The binder covers a mostly helical patch of its target, where exposed leucine, methionine and valine side chains lie between loops bearing acidic residues. The target is a carrier domain-containing protein from Mycobacteriaceae, and the binder is a 69-residue helical minibinder. Nothing here comes from experiment: both the structures and the effects on binding are computed predictions.

Target sequence: MTHTDQSDRVEMVTREIIEMIRSEVPAANLTAESALQEGGMDSLRVMSLVLRIEARYDIELDADDGGDLRTVRDLAQLVLRRVDGQP

Starting binder sequence: PSEKELRRVERMTKLNDLMYEDFLETLENASEEEKQEYLDFVKKFKKDYPEFKDILKENYEAVEEAMKN

Structure prediction before any mutation:
Amino acid sequence: MTHTDQSDRVEMVTREIIEMIRSEVPAANLTAESALQEGGMDSLRVMSLVLRIEARYDIELDADDGGDLRTVRDLAQLVLRRVDGQP
Amino acid sequence: PSEKELRRVERMTKLNDLMYEDFLETLENASEEEKQEYLDFVKKFKKDYPEFKDILKENYEAVEEAMKN
């Protein structure tokens, strides 16, 4: 498959994450490029989001994974790396 | 609880600890309506995830303290 297939996967996961955030923060104005702390995301809502992501994709996320993450798209890419069996 | 469950609680505790100062800063800047929303959210989260009751107790108490001001 091509780069287009991987880009489609990232876009799909990005949308799903945004929907998860909006379920808890309906007024959130988030895009793929938004910083993860924008739109009212606090530590409690982040923890809830991580739990939902782990359940939806059957993966484990670690606090150390967050060092490079700036945007929602960055999180989506991390999720896909874990889905694909990368540490 | 299973080993997997214990590791999950441990991972979430670590995440909460890393973000706790940001949480307090958010409370400091929150409106009274936002503080009430946080209180409701923490109550629901504790009910949905009783395994996190101990770590969420600290967050709950911080919201209550912030509402006294």

Each candidate is made from the current lead and compared with it. The starting binder is the first lead.

Is the F41->W candidate predicted to retain, exceed, or fall short of the binding of the current lead?

Result: It retains it, and the lead stays. In the binder's second helix, F41 rests against target E24, L44 and R45. The larger tryptophan keeps L44 and R45 and trades E24 for S48, suggesting that either aromatic ring suits this surface.

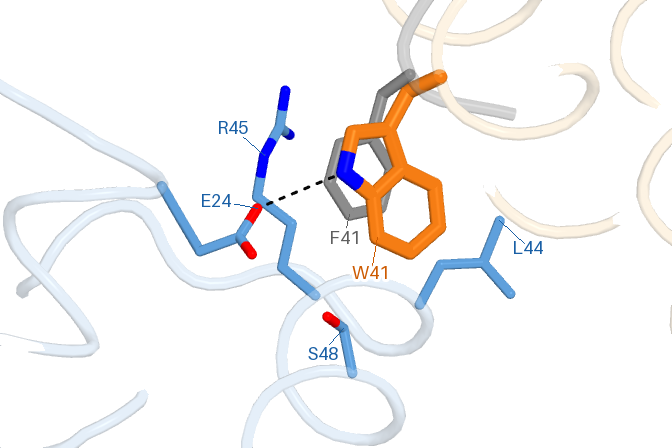
Binder F41->W beside target E24, L44, R45 and S48, with the old side chain in gray, the new one in orange and target residues in blue. Here and below, any dashes link polar atoms that lie close in one sampled model; the description keeps to bonds found in a majority of the models.

True or false: would M19->G with F41->K boost the binder's predicted affinity?

Result: False; it stays about level, and neither mutation is kept. M19, in the binder's first helix, lies against target S43 and V46, whereas glycine makes no lasting contact. Binder K41 only grazes target L44. Binder F45 picks up a contact with L44, but the contacts do not really explain why so much lost packing is tolerated.

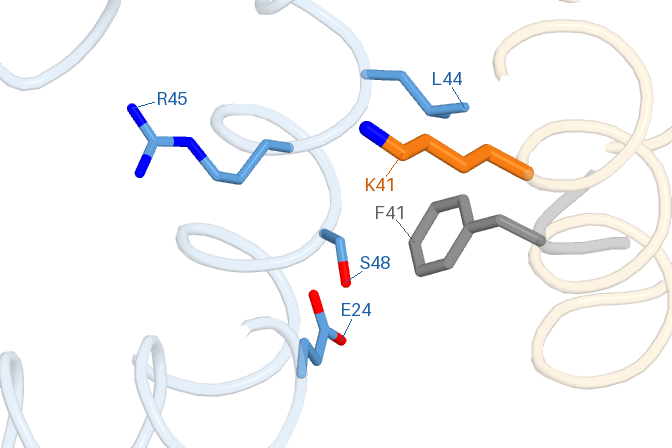
Binder F41->K with target E24, L44, R45 and S48.

Does F23->M disrupt the binder's modelled association with the target?

Result: No, association is essentially unaffected, and the lead keeps F23. This first-helix ring sits against target L44, while methionine just brushes target S43. Binder N16 gains a contact with target M47, which may offset the loss.

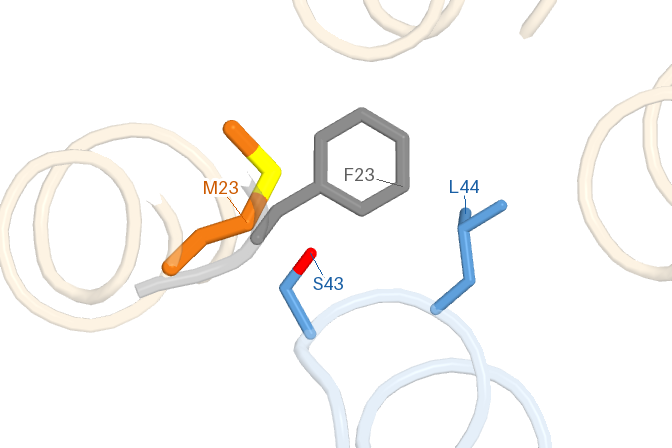
Binder F23->M beside target S43 and L44.

Does the candidate with T26->E and Y49->W retain, exceed, or fall short of the current lead's predicted binding?

Result: It exceeds it and becomes the current lead. In the binder's first helix, T26 hardly reaches target D42. The longer glutamate lies against target D42 and S43 and forms hydrogen bonds to both the backbone and side chain of S43. In the binder's loop, W49 covers target L51 as tyrosine does. The new hydrogen bonds are a plausible source of the gain, though the two mutations are not tested apart.

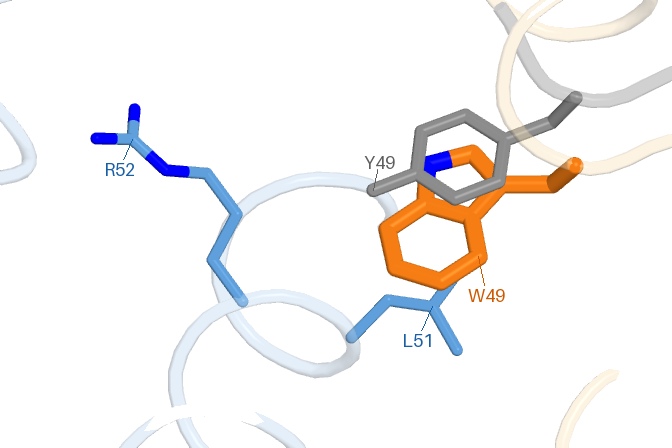
Binder Y49->W next to target L51 and R52.

True or false: would R11->Y with D22->E raise the computed affinity?

Result: False; it drops sharply, and the lead stands. In the binder's first helix, R11 forms a salt bridge with target E54, leans on target E60 and donates a hydrogen bond to the backbone of target L61. Binder D22 has no stable contact. The candidate cannot be placed reliably on the target, so its contacts are unknown. Losing a positive charge among acidic neighbors is the likelier cause, although D22->E may contribute.

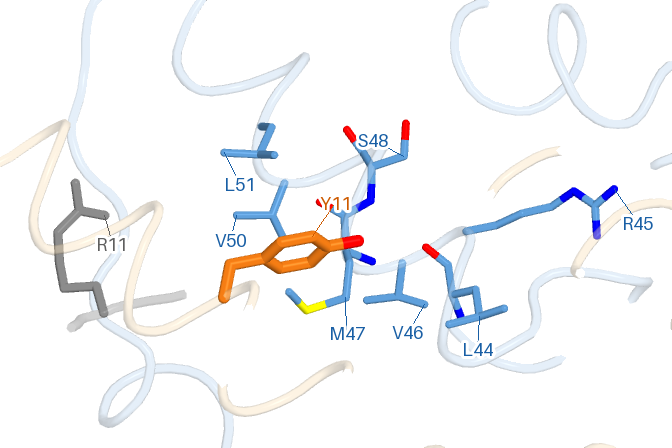
Binder R11->Y, overlaid on the lead's pose, with target residues L44 through L51.

Is M19->G by itself predicted to disrupt association?

Result: Yes, severely, and it is dropped. Glycine removes the binder side chain that covers target S43 and V46, and it also tends to destabilize helices. No dependable bound arrangement emerges. The same mutation is tolerated alongside F41->K in the starting binder, so its cost appears to depend on the rest of the sequence.

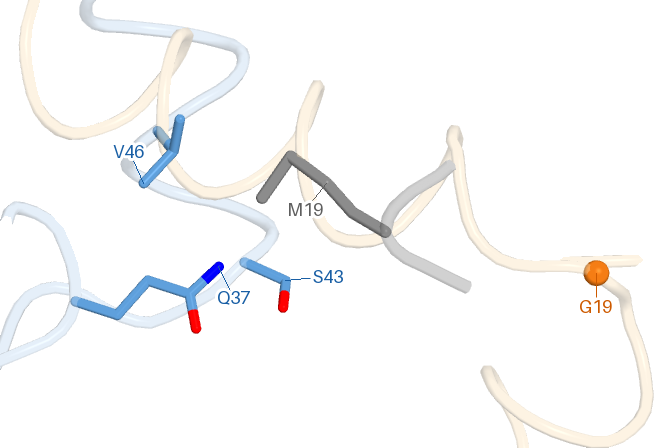
Binder M19->G, superimposed on the lead's pose, near target Q37, S43 and V46.

Made in the current lead, does the pair M19->G and F41->K retain, exceed, or fall short of that lead's predicted binding?

Result: It falls far short and is discarded. The binder gives up the methionine on target S43 and V46 and the ring on target L44 and R45, and its placement becomes uncertain. This pair is neutral before T26->E and Y49->W, so tolerance in one design need not transfer to another. The contacts do not reveal why.

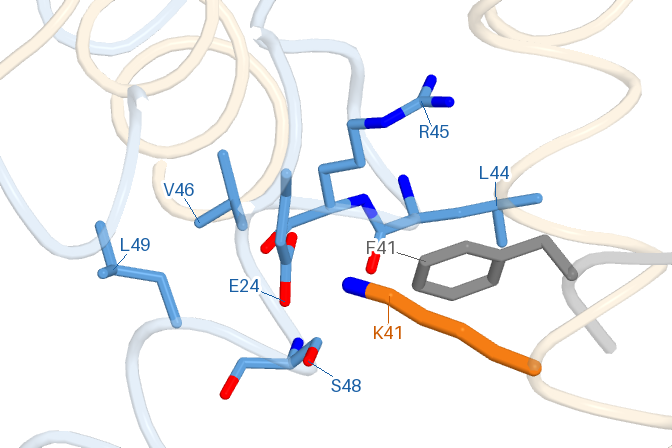
Binder F41->K, laid over the lead's pose, with target residues including E24, L44, R45 and S48.

True or false: would R11->F with M19->V boost predicted affinity?

Result: False; it goes down, and the lead is unchanged. Binder F11 touches a broad patch including target V50, L61, A63, L69 and L78, but lacks arginine's salt bridge and backbone hydrogen bond. The shorter binder V19 keeps target S43 and loses V46. The salt bridge from binder K14 to target D64 also disappears. The added nonpolar contact apparently cannot repay these combined losses.

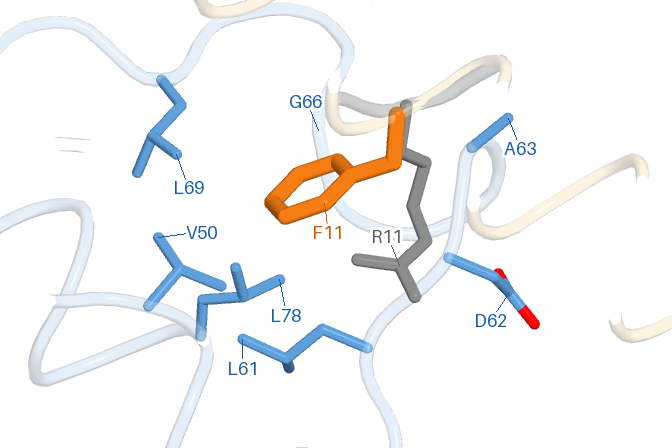
Binder R11->F, with the lead overlaid on the candidate's pose, among target V50, L61, D62, A63, G66, L69 and L78.

Do D22->Y and W49->I disrupt the modelled association?

Result: No, it is about the same, and neither is carried forward. Binder position 22 has no consistent target contact as either residue. Binder I49 only skims target L51, which tryptophan covers. Elsewhere, salt bridges shift: binder R11 gains target E60 and binder K14 gains target D62, while binder R8 loses target E54. A large ring at position 49 seems dispensable here.

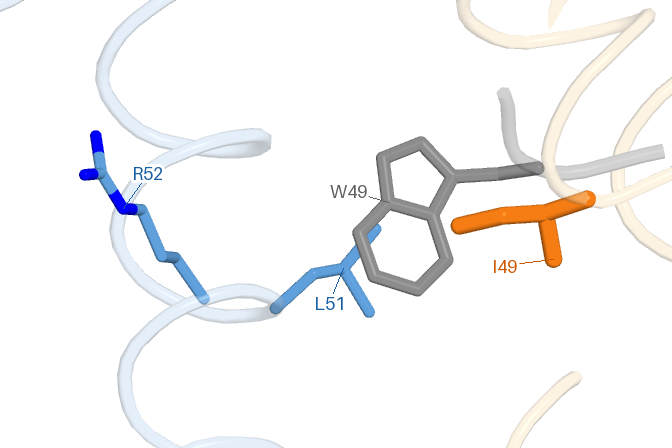
Binder W49->I beside target L51 and R52.

Is the candidate with M19->L and W49->Y expected to retain, exceed, or fall short of the current lead's binding?

Result: It exceeds it and takes over as lead, with E26 still in place. Binder L19 meets target S43 and V46 just as methionine does, and the restored binder Y49 stays on target L51. Among other shifts, binder R11 adds a salt bridge to target E60. Leucine favors helices and is less flexible than methionine, which may help, but neither mutation can be credited alone.

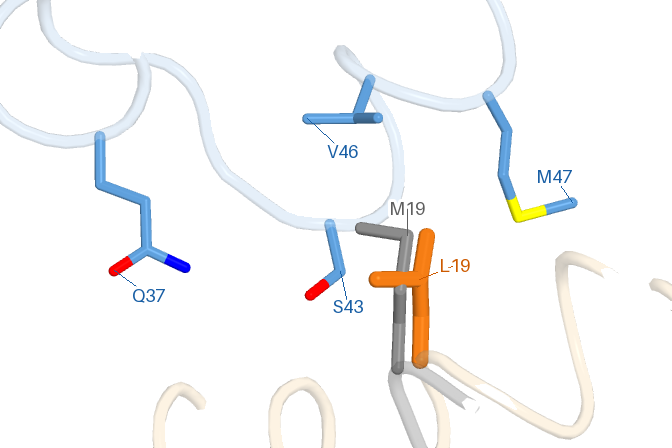
Binder M19->L with target Q37, S43, V46 and M47.

True or false: would M12->R with L18->M improve the computed affinity?

Result: False; it declines, and both first-helix mutations are rejected. Binder R12 keeps methionine's contacts with target M47 and L51 and adds a salt bridge to target E54, but binder R11 loses its own bridge to E54. Binder M18 settles against target A63, which leucine scarcely touches. One reading is that the two arginines compete for a partner while the new charge sits awkwardly on a nonpolar surface.

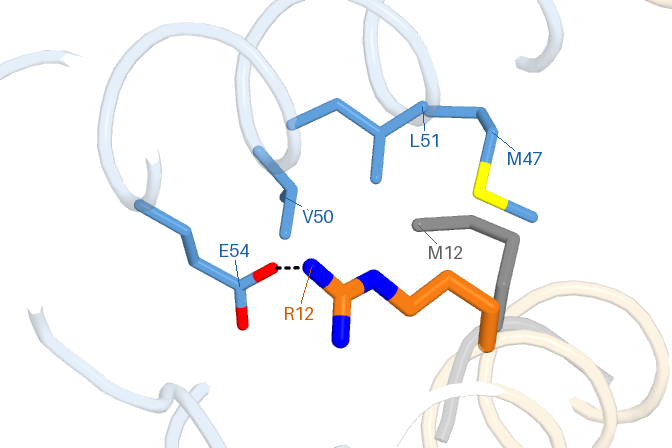
Binder M12->R among target M47, V50, L51 and E54.

Are L19->A and Y49->Q predicted to disrupt association?

Result: Yes, association weakens, and the lead remains. Binder L19 lies against target S43 and V46, whereas alanine barely reaches S43. Binder Q49 still contacts target L51, though with a polar side chain in place of a ring. Both mutations reduce the nonpolar surface on offer, so either could contribute.

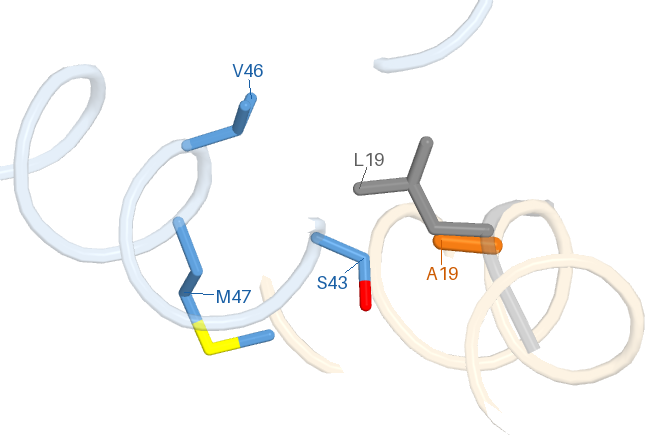
Binder L19->A near target S43, V46 and M47.

Does the candidate with M12->Y and F52->L retain, exceed, or fall short of the current lead's modelled binding?

Result: It retains it, without replacing the lead. Binder Y12 keeps target M47 and L51, adds V50 and E54, and forms a hydrogen bond to E54. In the binder's loop, L52 touches target L51 as phenylalanine does. Here, a richer set of contacts at one position brings no net gain.

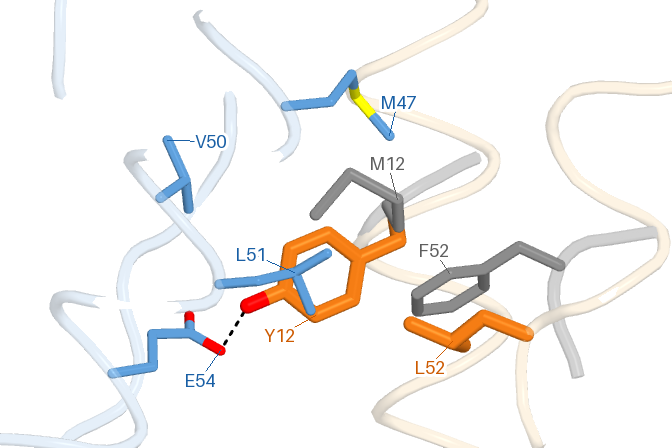
Binder M12->Y and F52->L with target M47, V50, L51 and E54.

True or false: would F52->L alone boost predicted affinity?

Result: True, it goes up, and this candidate becomes the current lead. Either side chain rests on target L51, but the surrounding packing changes. Binder M12 gains target V50 and binder L56 gains target L44, while binder Y38, V42 and F45 give up contacts. The smaller leucine may let the helices seat more comfortably. By comparison, M12->Y appears to cancel this benefit in the previous candidate.

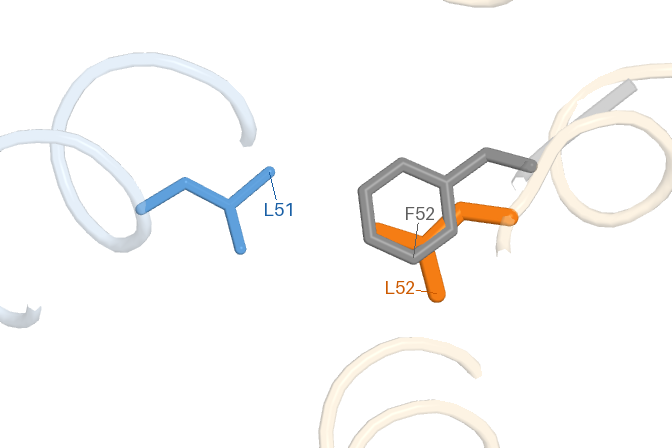
Binder F52->L beside target L51.

Does F23->D disrupt the computed association?

Result: Yes, badly, so F23 stays. Aspartate abandons the ring's contact with target L44 and forms hydrogen bonds to target S43, bringing its negative charge close to target D42. Binder E26 meanwhile loses its contact with D42 and its bond to the S43 backbone. Since methionine is tolerated here in the starting binder, repulsion and competition with E26 are likelier causes than loss of the ring alone.

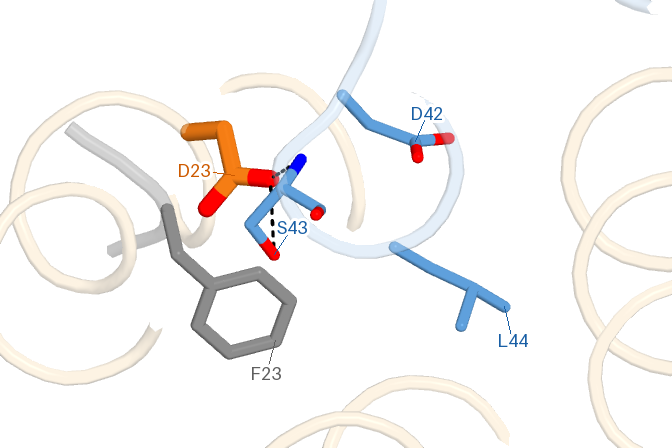
Binder F23->D with target D42, S43 and L44.

Is the K4->Y candidate predicted to retain, exceed, or fall short of the current lead's binding?

Result: It retains it, and the lead keeps K4. Near the start of the binder's first helix, lysine and tyrosine both make only glancing contact with target E60. This position seems too peripheral for the exchange to matter.

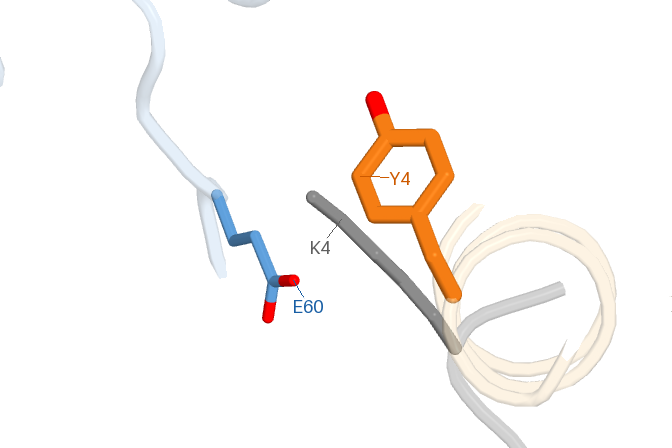
Binder K4->Y near target E60.

True or false: would K14->N with L19->S raise the expected affinity?

Result: False; it falls steeply, and neither is kept. In the lead's first helix, K14 forms a salt bridge with target D64, and binder L19 nestles against target V46 and M47. The candidate has no trustworthy bound model. Asparagine lacks the charge and serine lacks the nonpolar bulk, so both interactions are probably lost, though their shares cannot be separated.

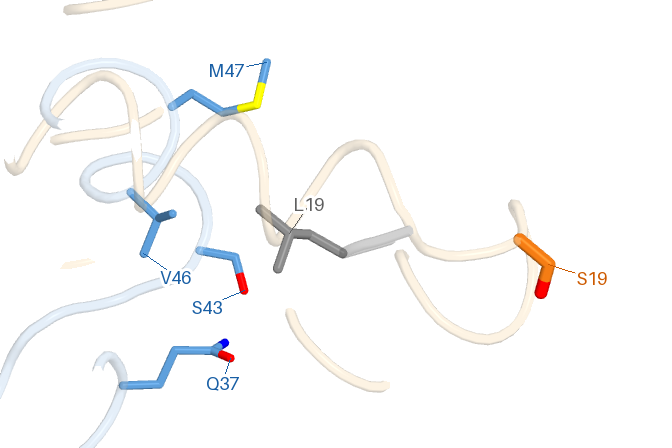
Binder L19->S, overlaid on the lead's pose, with target Q37, S43, V46 and M47.

Do R11->H and M12->D disrupt the predicted association?

Result: Yes, greatly, and the lead holds. Binder H11 preserves contact with target E60 and D62 and the hydrogen bond to the L61 backbone, but loses the salt bridges to target E54 and E60. Binder D12 keeps target L51, loses M47 and V50, and places a negative charge near E54. The bridge from binder K14 to target D64 goes too. Together, the mutations appear to replace attraction with repulsion beside an acidic patch.

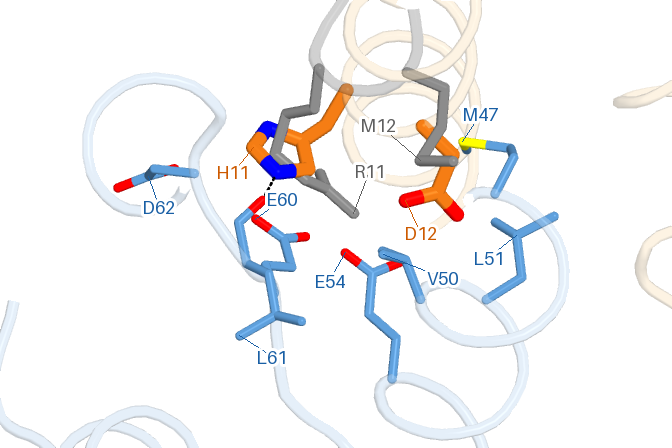
Binder R11->H and M12->D among target M47, V50, L51, E54, E60, L61 and D62.

The best design overall is the lead produced by F52->L. It differs from the starting binder by M19->L, T26->E and F52->L, and it is predicted to bind far better, with a confidently modelled interface.

Final binder sequence: PSEKELRRVERMTKLNDLLYEDFLEELENASEEEKQEYLDFVKKFKKDYPELKDILKENYEAVEEAMKN

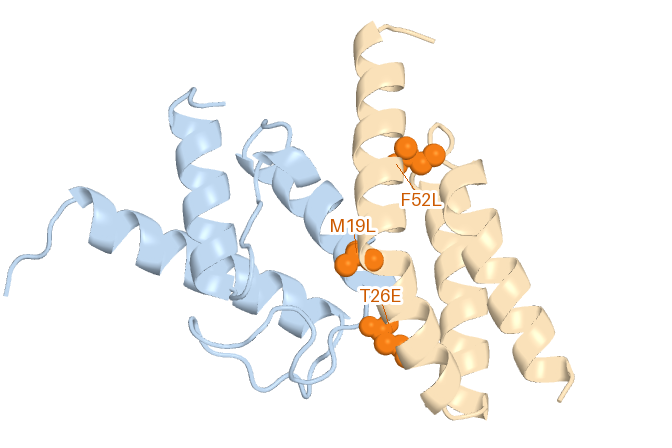
The whole final complex, with the target in pale blue, the binder in pale orange and the side chains that differ from the start as orange spheres.

The predictions favor a binder that covers the target's exposed helix with nonpolar side chains. Binder M12, L15 and L19 share the surface formed by target V46, M47, V50 and L51. Binder F23, Y38, F41 and L56 surround target L44, while binder F45, Y49 and L52 gather around target L51. Fit seems to matter more than size: leucine outperforms phenylalanine at binder position 52, and larger aromatic residues at 12 and 41 bring no gain. At position 19 the best designs carry leucine, and once E26 is present, every candidate with a smaller residue there fares worse.

Around this core, the predictions favor positive side chains facing the target's acidic residues, with binder R11 reaching target E54 and E60 and binder K14 reaching target D64, although each is only ever replaced together with another residue. At the other end, the better designs have glutamate at binder position 26, hydrogen bonded to target Q37 and S43 in the final model despite the nearby charge of D42. The changes to avoid are aspartate at binder position 23 and, on the evidence of paired mutations, a charge of either sign at position 12 or the loss of the positive charges at 11 and 14.